Variants of an antibody Fv against a SnoaL-like domain protein

The starting design was an antibody Fv modelled against a bacterial SnoaL-like domain-containing protein, with its heavy chain on a strand and helix and its light chain reaching toward several basic residues.

Target sequence: MTDQTREPARAPEALAALFNRRANAGDVEGLVALYEPDAVLAAGRVVATGHAEIRTFYADLLARKSDFPAPETPPPLRNGALAMTFARLPNGAFSVEVAREQADGTWLWAIDQLKLAPPKS

Starting design: VH: QITLKESGPTLVKPTQTLTLTCTFSGFSVTTPFMAVSWIRQPPGKALEWLALINYKGKTENNPSLKSRLTVTKDTSKNQVVLTMTNMDPVDTATYYCARLVLVGIIDYWGQGTLVTVSS VL: DIQMTQSPSSLSTSVGDRVTITCRASQGIGDYLAWYQQKPGKAPKLLIYEGNILLSGVASRFSGSGSGTDFTFTISSLQPEDVATYFCQQYDEIPFTFGQGTKLEIK

A model of the two together, with the target as the first chain:
Amino acid sequence: MTDQTREPARAPEALAALFNRRANAGDVEGLVALYEPDAVLAAGRVVATGHAEIRTFYADLLARKSDFPAPETPPPLRNGALAMTFARLPNGAFSVEVAREQADGTWLWAIDQLKLAPPKS
Amino acid sequence: QITLKESGPTLVKPTQTLTLTCTFSGFSVTTPFMAVSWIRQPPGKALEWLALINYKGKTENNPSLKSRLTVTKDTSKNQVVLTMTNMDPVDTATYYCARLVLVGIIDYWGQGTLVTVSS
Amino acid sequence: DIQMTQSPSSLSTSVGDRVTITCRASQGIGDYLAWYQQKPGKAPKLLIYEGNILLSGVASRFSGSGSGTDFTFTISSLQPEDVATYFCQQYDEIPFTFGQGTKLEIK
Repeated sequence: MTDQTREPARAPEALAALFNRRANAGDVEGLVALYEPDAVLAAGRVVATGHAEIRTFYADLLARKSDFPAPETPPPLRNGALAMTFARLPNGAFSVEVAREQADGTWLWAIDQLKLAPPKS
Repeated sequence: QITLKESGPTLVKPTQTLTLTCTFSGFSVTTPFMAVSWIRQPPGKALEWLALINYKGKTENNPSLKSRLTVTKDTSKNQVVLTMTNMDPVDTATYYCARLVLVGIIDYWGQGTLVTVSS
Repeated sequence: DIQMTQSPSSLSTSVGDRVTITCRASQGIGDYLAWYQQKPGKAPKLLIYEGNILLSGVASRFSGSGSGTDFTFTISSLQPEDVATYFCQQYDEIPFTFGQGTKLEIK
């Protein structure tokens, strides 16, 4: 069920803030809506491809966790219609995403590497 | 409500093959990112992870035991089967099946079944 | 294999006291660490994952911290029902490995 009233991301910088608000609101469909229909999400051993698998991933995550601290977001690296976006979590883990500008000028994540582990020593 | 239960023999002789069945309810192992895992705990000792079978049917075995372990699933019965060959008294332990989700956390455990290996 | 070393192996303290248990990994595991509670004769129960994330329904007196190799599990004010053995577990790489456990008792 599409929610056409949801605020879109008008710049790649806006995606992380929308994610944080929607995660804290328990809004699984709102989180899925931040991704392109064929986006790839990786989290540890999990690779979710497309909205259906991304929905399953976030439905499970939100069932287990209810408080999502705001991340630190360094400035994106932008090249035209593509941007690399970043988020640093309080525990030092780092998320990297590729965002893409859509035909209507809004931005969605195409690739999301959720929480890179620190390098092994 | 999610439950898992181990069933099988409680006494096995050395060299015999152990077969344990995990019967679970409240989830499907075909749901993306789900797995059923086997873990054991020898009396008074640390837990030891044995194996898993994931939602795509891929298995992963503890390398120290991999030639002895086989894990299969029957999705229609919500069952996962562990087979462990060439049992030895050192394999005496409580055997658990458990749900392993997402990045490798184990959020629901069966009650466990003690398997004693002795002549 | 990644070795997980817990300290202390046992601990006896009073109701209301702060409890601290540590877990060290033999190599960096990022934040891929879980804490379990196991009461005698029972299966383990997951309390904390990703080093510091409390599972829904777990009492707020439990917490975790750390990343990399050094992790800490804390009970802010010990309650009688917290008598158990506590384990850490790494899930960064296969085989998943567990600490030897810390037996917690009340004086």

All structures and binding effects here were computed, and would need to be confirmed by experiment. Binder residues carry H: or L: and are numbered sequentially along each chain; residues without a prefix belong to the target.

In CDR-H1, H:F33 lay against V46, V47 and A48 on the strand and E53, T56 and F57 on the helix, with H:P32 beside it on T56. H:L102 of CDR-H3 sat among V46, F57, D60 and R64. The light chain surrounded R64 with L:Y49, L:L55 and L:S56, and made salt bridges from L:D31 and L:E50 to K115 and from L:D92 to K120. Each variant was built on and compared with the best design so far, called the reference.

With H:L102S and L:Y91R together, the predicted hold on the target loosened, and the start remained the reference. The edits removed the leucine's nonpolar bulk and put a positive charge in CDR-L3, where the tyrosine had grazed R45. The variant could not be placed reliably on the target, so its contacts offered no explanation.

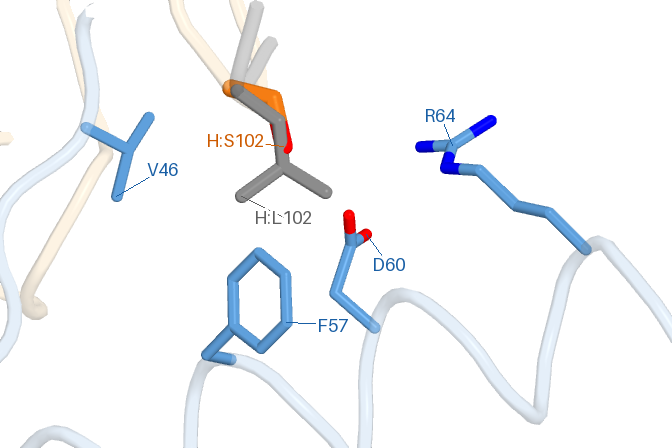
H:L102S is shown with V46, F57, D60 and R64, the old side chain in gray, the new in orange and target residues in blue. These views use one predicted model apiece and draw its polar contacts as dashes; the text counts only contacts that most of the models share.

The H:V103D variant was predicted to bind more strongly and became the reference. This CDR-H3 valine had only skimmed the stretch from A43 to V46, whereas the aspartate made a hydrogen bond to R45 through its backbone. An acidic residue probably also suited the arginine's surroundings better than a loosely seated hydrophobic one.

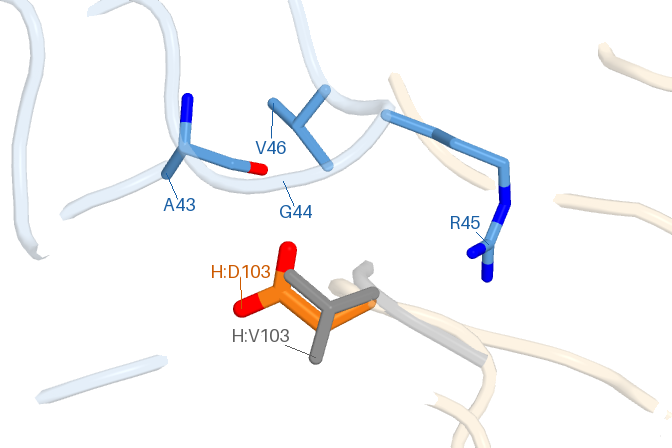
H:V103D is shown beside A43, G44, R45 and V46.

With H:G104F, the binder gripped the modelled target better, and the edit was kept. Like the glycine, the phenylalanine only brushed R45, but its neighbours changed: H:D103 now lay against R45 and hydrogen-bonded to its backbone, and H:V101 met D60. Meanwhile H:F33 lost T56 and F57, and L:Y32 lost K115. Replacing a flexible glycine may have settled CDR-H3 into a more useful shape.

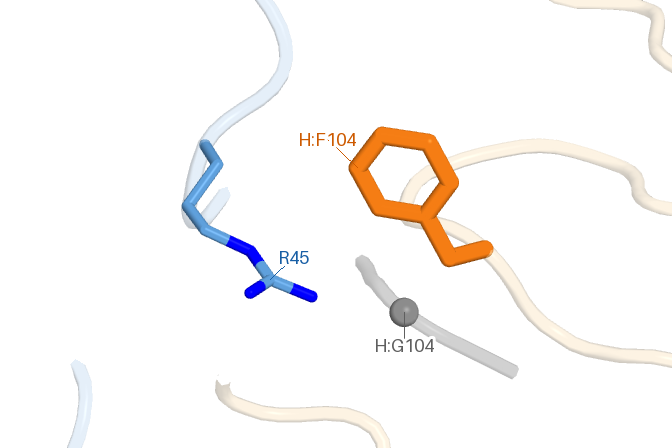
H:G104F is shown with R45.

L:G30Y and L:E50Q together were estimated to diminish binding greatly, and neither was kept. In CDR-L1, the tyrosine rested on A117 and K120 where glycine had made little contact, but L:D31 came away from P118. In CDR-L2, the neutral glutamine gave up the salt bridge to K115. That lost charge pair seemed the likeliest cause, although the edits were not separated.

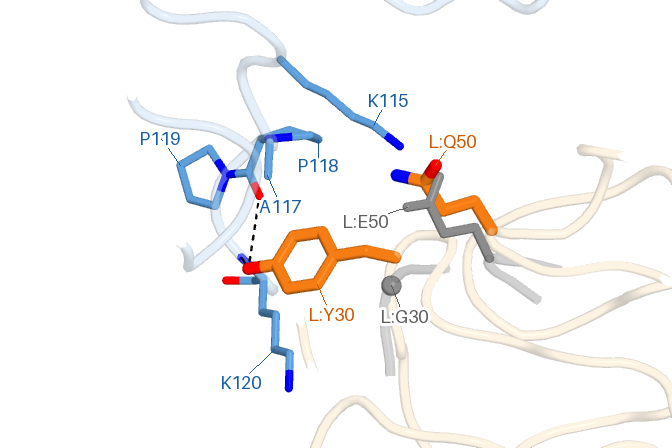
L:G30Y and L:E50Q are shown with K115, A117, P118 and K120.

With H:L102S alone, the computed hold tightened, giving a new reference. Serine exchanged the leucine's packing against V46, F57 and D60 for hydrogen bonds to D60 and R64, while H:F104 settled onto R45 and H:D103 left V46. A small hydroxyl apparently suited this charged part of the helix. The earlier setback may therefore have come from L:Y91R, though the serine now also had different neighbours in CDR-H3.

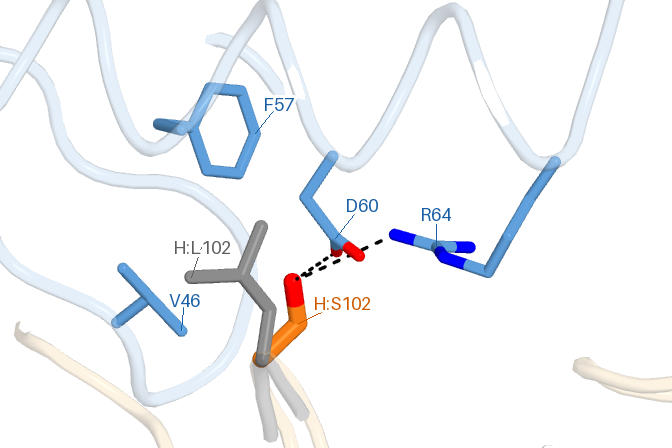
H:L102S is shown among V46, F57, D60 and R64.

For the variant with L:N52A and L:I53E, predicted binding was stronger than the reference's, and both CDR-L2 edits were carried forward. The isoleucine had scarcely reached K65, whereas glutamate formed a salt bridge with it. Alanine gave up the asparagine's marginal contact with N91, and elsewhere H:I105 came against R64. The new charge pair was a plausible explanation, but neither edit was tried alone.

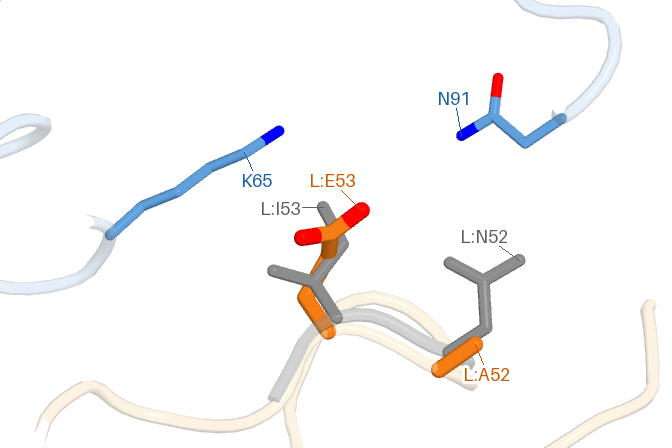
L:I53E and L:N52A are shown with K65 and N91.

With H:F33Y and L:S56E, the binder was expected to grip worse, so the reference stood. The tyrosine kept V46 and V47 and hydrogen-bonded to the V47 backbone, but lost A48 and E53, while H:T31 replaced H:P32 against T56. The glutamate preserved the serine's contacts with R64 and added a hydrogen bond to S66. The extra hydrogen bonds apparently did not make up for the disturbed CDR-H1 packing.

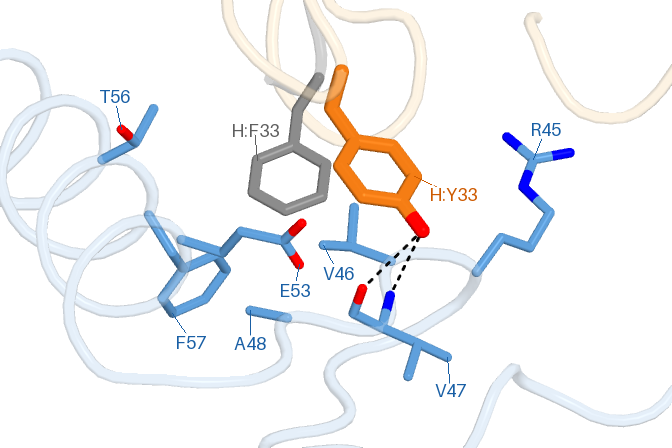
H:F33Y is shown with V46, V47, A48, E53 and T56.

The calculations indicated that L:G30Y with L:Y32E diminished binding, and the pair was dropped. L:Y30 gained packing against P118, and L:E32 traded the original ring's contacts with R45 and P118 for a salt bridge to R45. However, the backbones of H:D103 and L:Y91 lost their hydrogen bonds to R45, and H:I105 left R64. The new salt bridge may have come at the expense of the arrangement already holding that arginine.

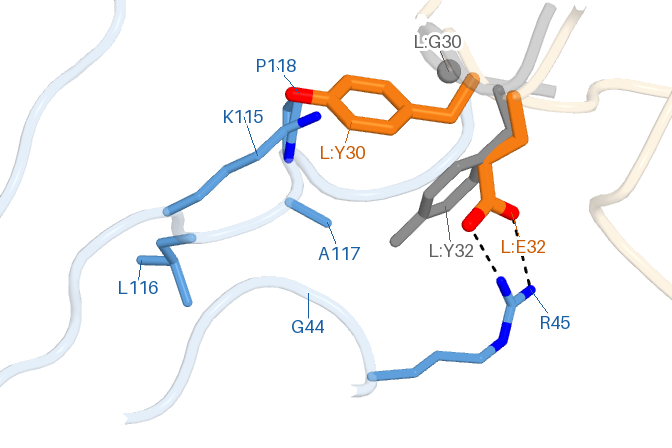
L:Y32E and L:G30Y are shown with R45, K115, A117 and P118.

With the framework edit L:Y49L, the modelled hold loosened sharply, and the tyrosine stayed. Its ring had lain against R64, which leucine hardly reached. L:L55 and H:I105 also lost R64, although H:S102 recovered a hydrogen bond to D60 that had lapsed in the reference. Aromatic rings make good surfaces for arginine, and this one probably positioned R64 for its other partners.

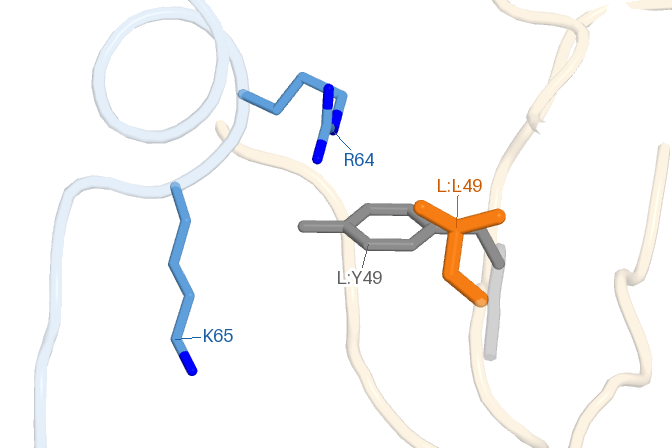
L:Y49L is shown beside R64 and K65.

The L:S56Y variant had predicted binding on par with the reference and was not adopted. Tyrosine kept the packing and main-chain hydrogen bond with R64 and also leaned on S66. Because that bond joined backbone to backbone, the side chain probably mattered little.

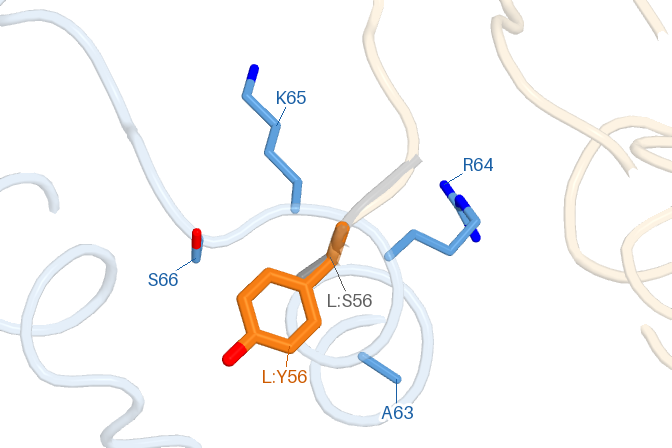
L:S56Y is shown with A63, R64, K65 and S66.

With L:S56E alone, the computed grip was about the same, and serine again stayed. Glutamate retained the R64 contacts and added hydrogen bonds to S66, perhaps gaining little over the bonds it could make with water. This neutral result pointed to H:F33Y as the likely liability in the earlier pair.

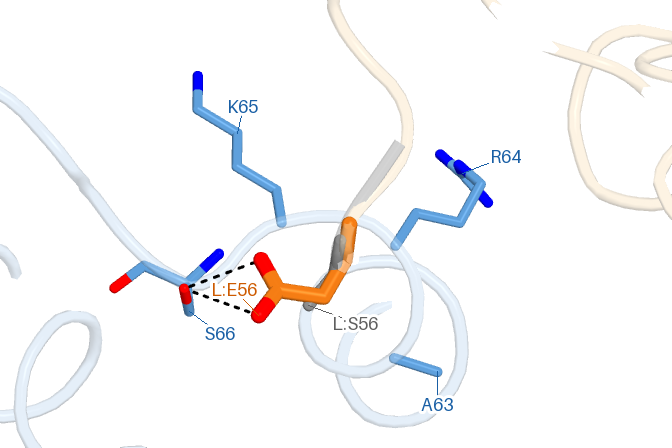
L:S56E is shown with A63, R64, K65 and S66.

H:F33I with L:L55V was estimated to reduce binding severely and was set aside. Isoleucine kept V46 and reached F57 but lost V47, A48 and E53, and H:P32 left T56. The shorter valine withdrew almost entirely from R64, and H:I105 lost that contact too. Both sites remained hydrophobic, suggesting that reach and shape mattered, though the cost could not be divided between them.

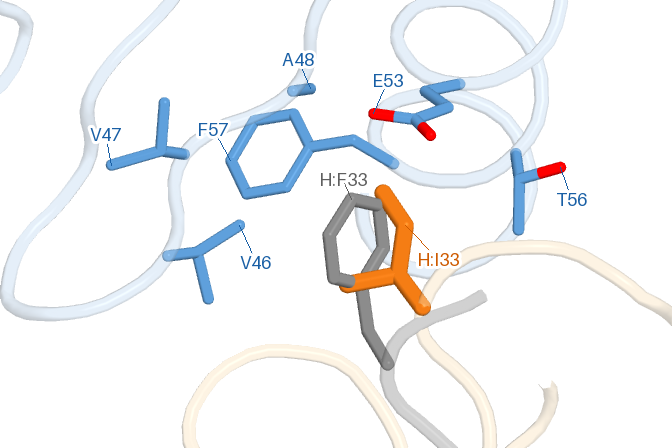
H:F33I is shown with V46, V47, A48, E53, T56 and F57.

With L:L54W, the predicted hold loosened, and the reference was retained. Leucine and tryptophan alike made only glancing contact with R64 from this CDR-L2 position, so the contacts did not explain the loss.

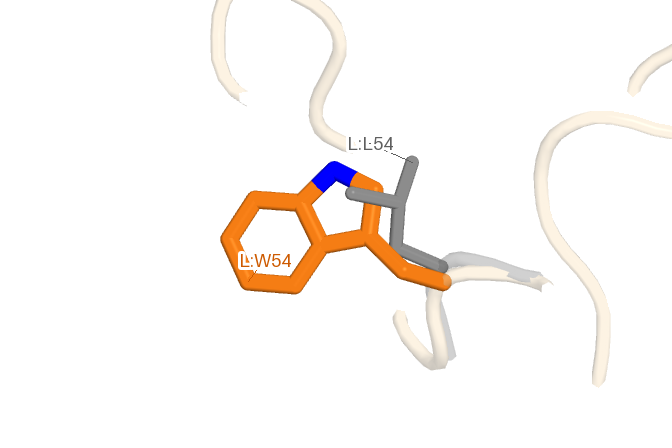
L:L54W is shown with no target residue close enough to draw.

The L:Y32K variant was computed to bind more weakly than the reference and was discarded. The tyrosine had rested against R45 and P118, whereas lysine found no lasting partner, and H:I105 slipped from R64. Both charges had now appeared here in weaker variants, which suggested that the ring itself was what counted.

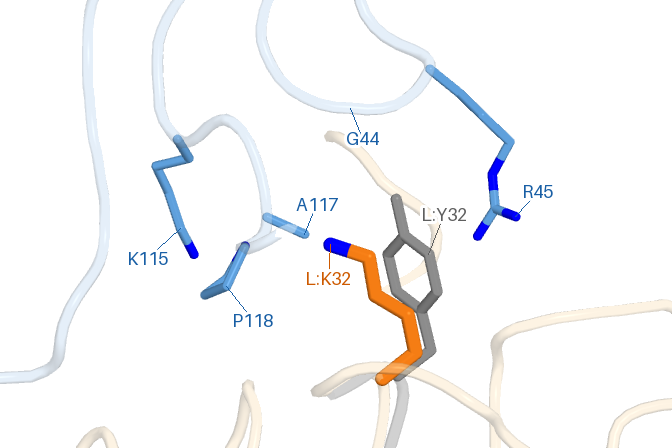
L:Y32K is shown with R45, K115, A117 and P118.

With H:T30N, the binder was predicted to grip about as well as before, and the edit was not kept. Neither residue engaged the target steadily from this CDR-H1 position, consistent with the lack of effect.

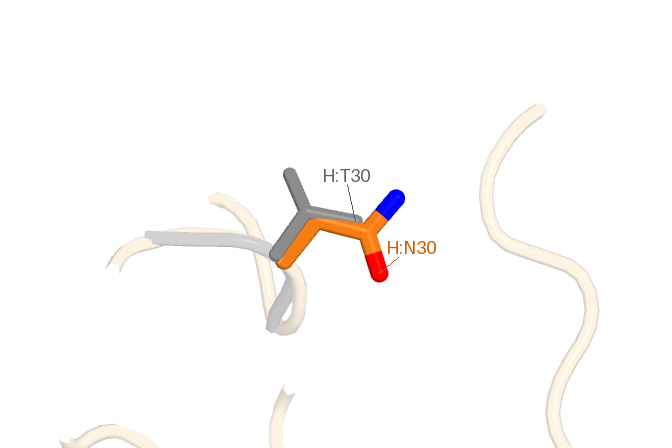
H:T30N is shown with no target residue within drawing range.

L:D92E left estimated binding essentially unchanged, and aspartate stayed. The longer glutamate preserved the backbone hydrogen bond from CDR-L3 to R45 but lost the salt bridge to K120, suggesting that this charge pair contributed little.

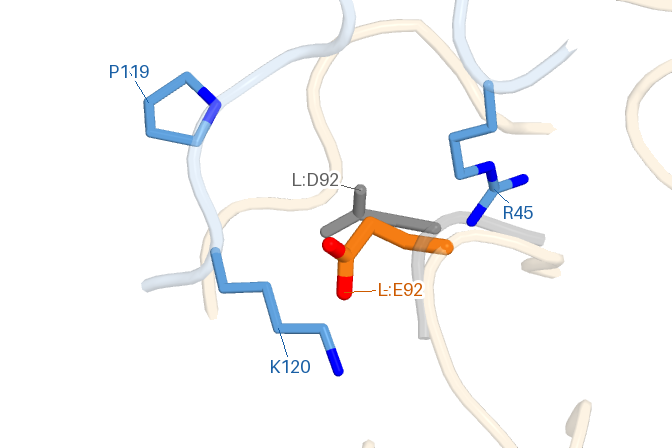
L:D92E is shown with R45, P119 and K120.

The best design overall carried H:L102S, H:V103D, H:G104F, L:N52A and L:I53E. It was predicted to bind far better than the start, and its interface was modelled with confidence.

Final design: VH: QITLKESGPTLVKPTQTLTLTCTFSGFSVTTPFMAVSWIRQPPGKALEWLALINYKGKTENNPSLKSRLTVTKDTSKNQVVLTMTNMDPVDTATYYCARLVSDFIIDYWGQGTLVTVSS VL: DIQMTQSPSSLSTSVGDRVTITCRASQGIGDYLAWYQQKPGKAPKLLIYEGAELLSGVASRFSGSGSGTDFTFTISSLQPEDVATYFCQQYDEIPFTFGQGTKLEIK

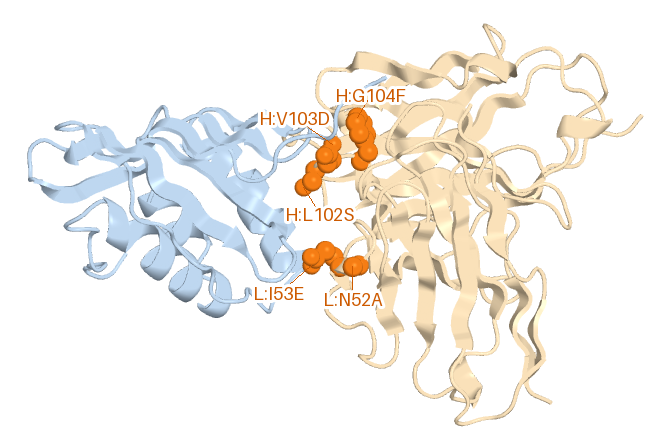
The whole final complex is shown with the target in pale blue, the binder in pale orange and the side chains that differ from the start as orange spheres.

The predictions favored a binder that enclosed the target's R45 and R64. Around R45, that meant an acid at H:103, aromatic rings at H:104 and L:32, and backbone hydrogen bonds from H:D103, L:Y91 and L:D92. Around R64, it meant a tyrosine at L:49, a small polar residue at H:102, aliphatic packing from L:L55 and H:I105, and the backbone of L:56, whose side chain could vary. Phenylalanine was preferred at H:33 to cover V46 through A48, as were acids facing the lysines: L:D31 and L:E50 for K115, and L:E53 for K65.

The predictions argued against replacing the rings at L:32 and L:49 or putting tryptophan at L:54. Less directly, through paired edits, they also disfavored altering H:F33, shortening L:L55, neutralizing L:E50 and placing arginine at L:91. A new hydrogen bond or salt bridge looked most useful when the existing contacts around R45 and R64 survived it.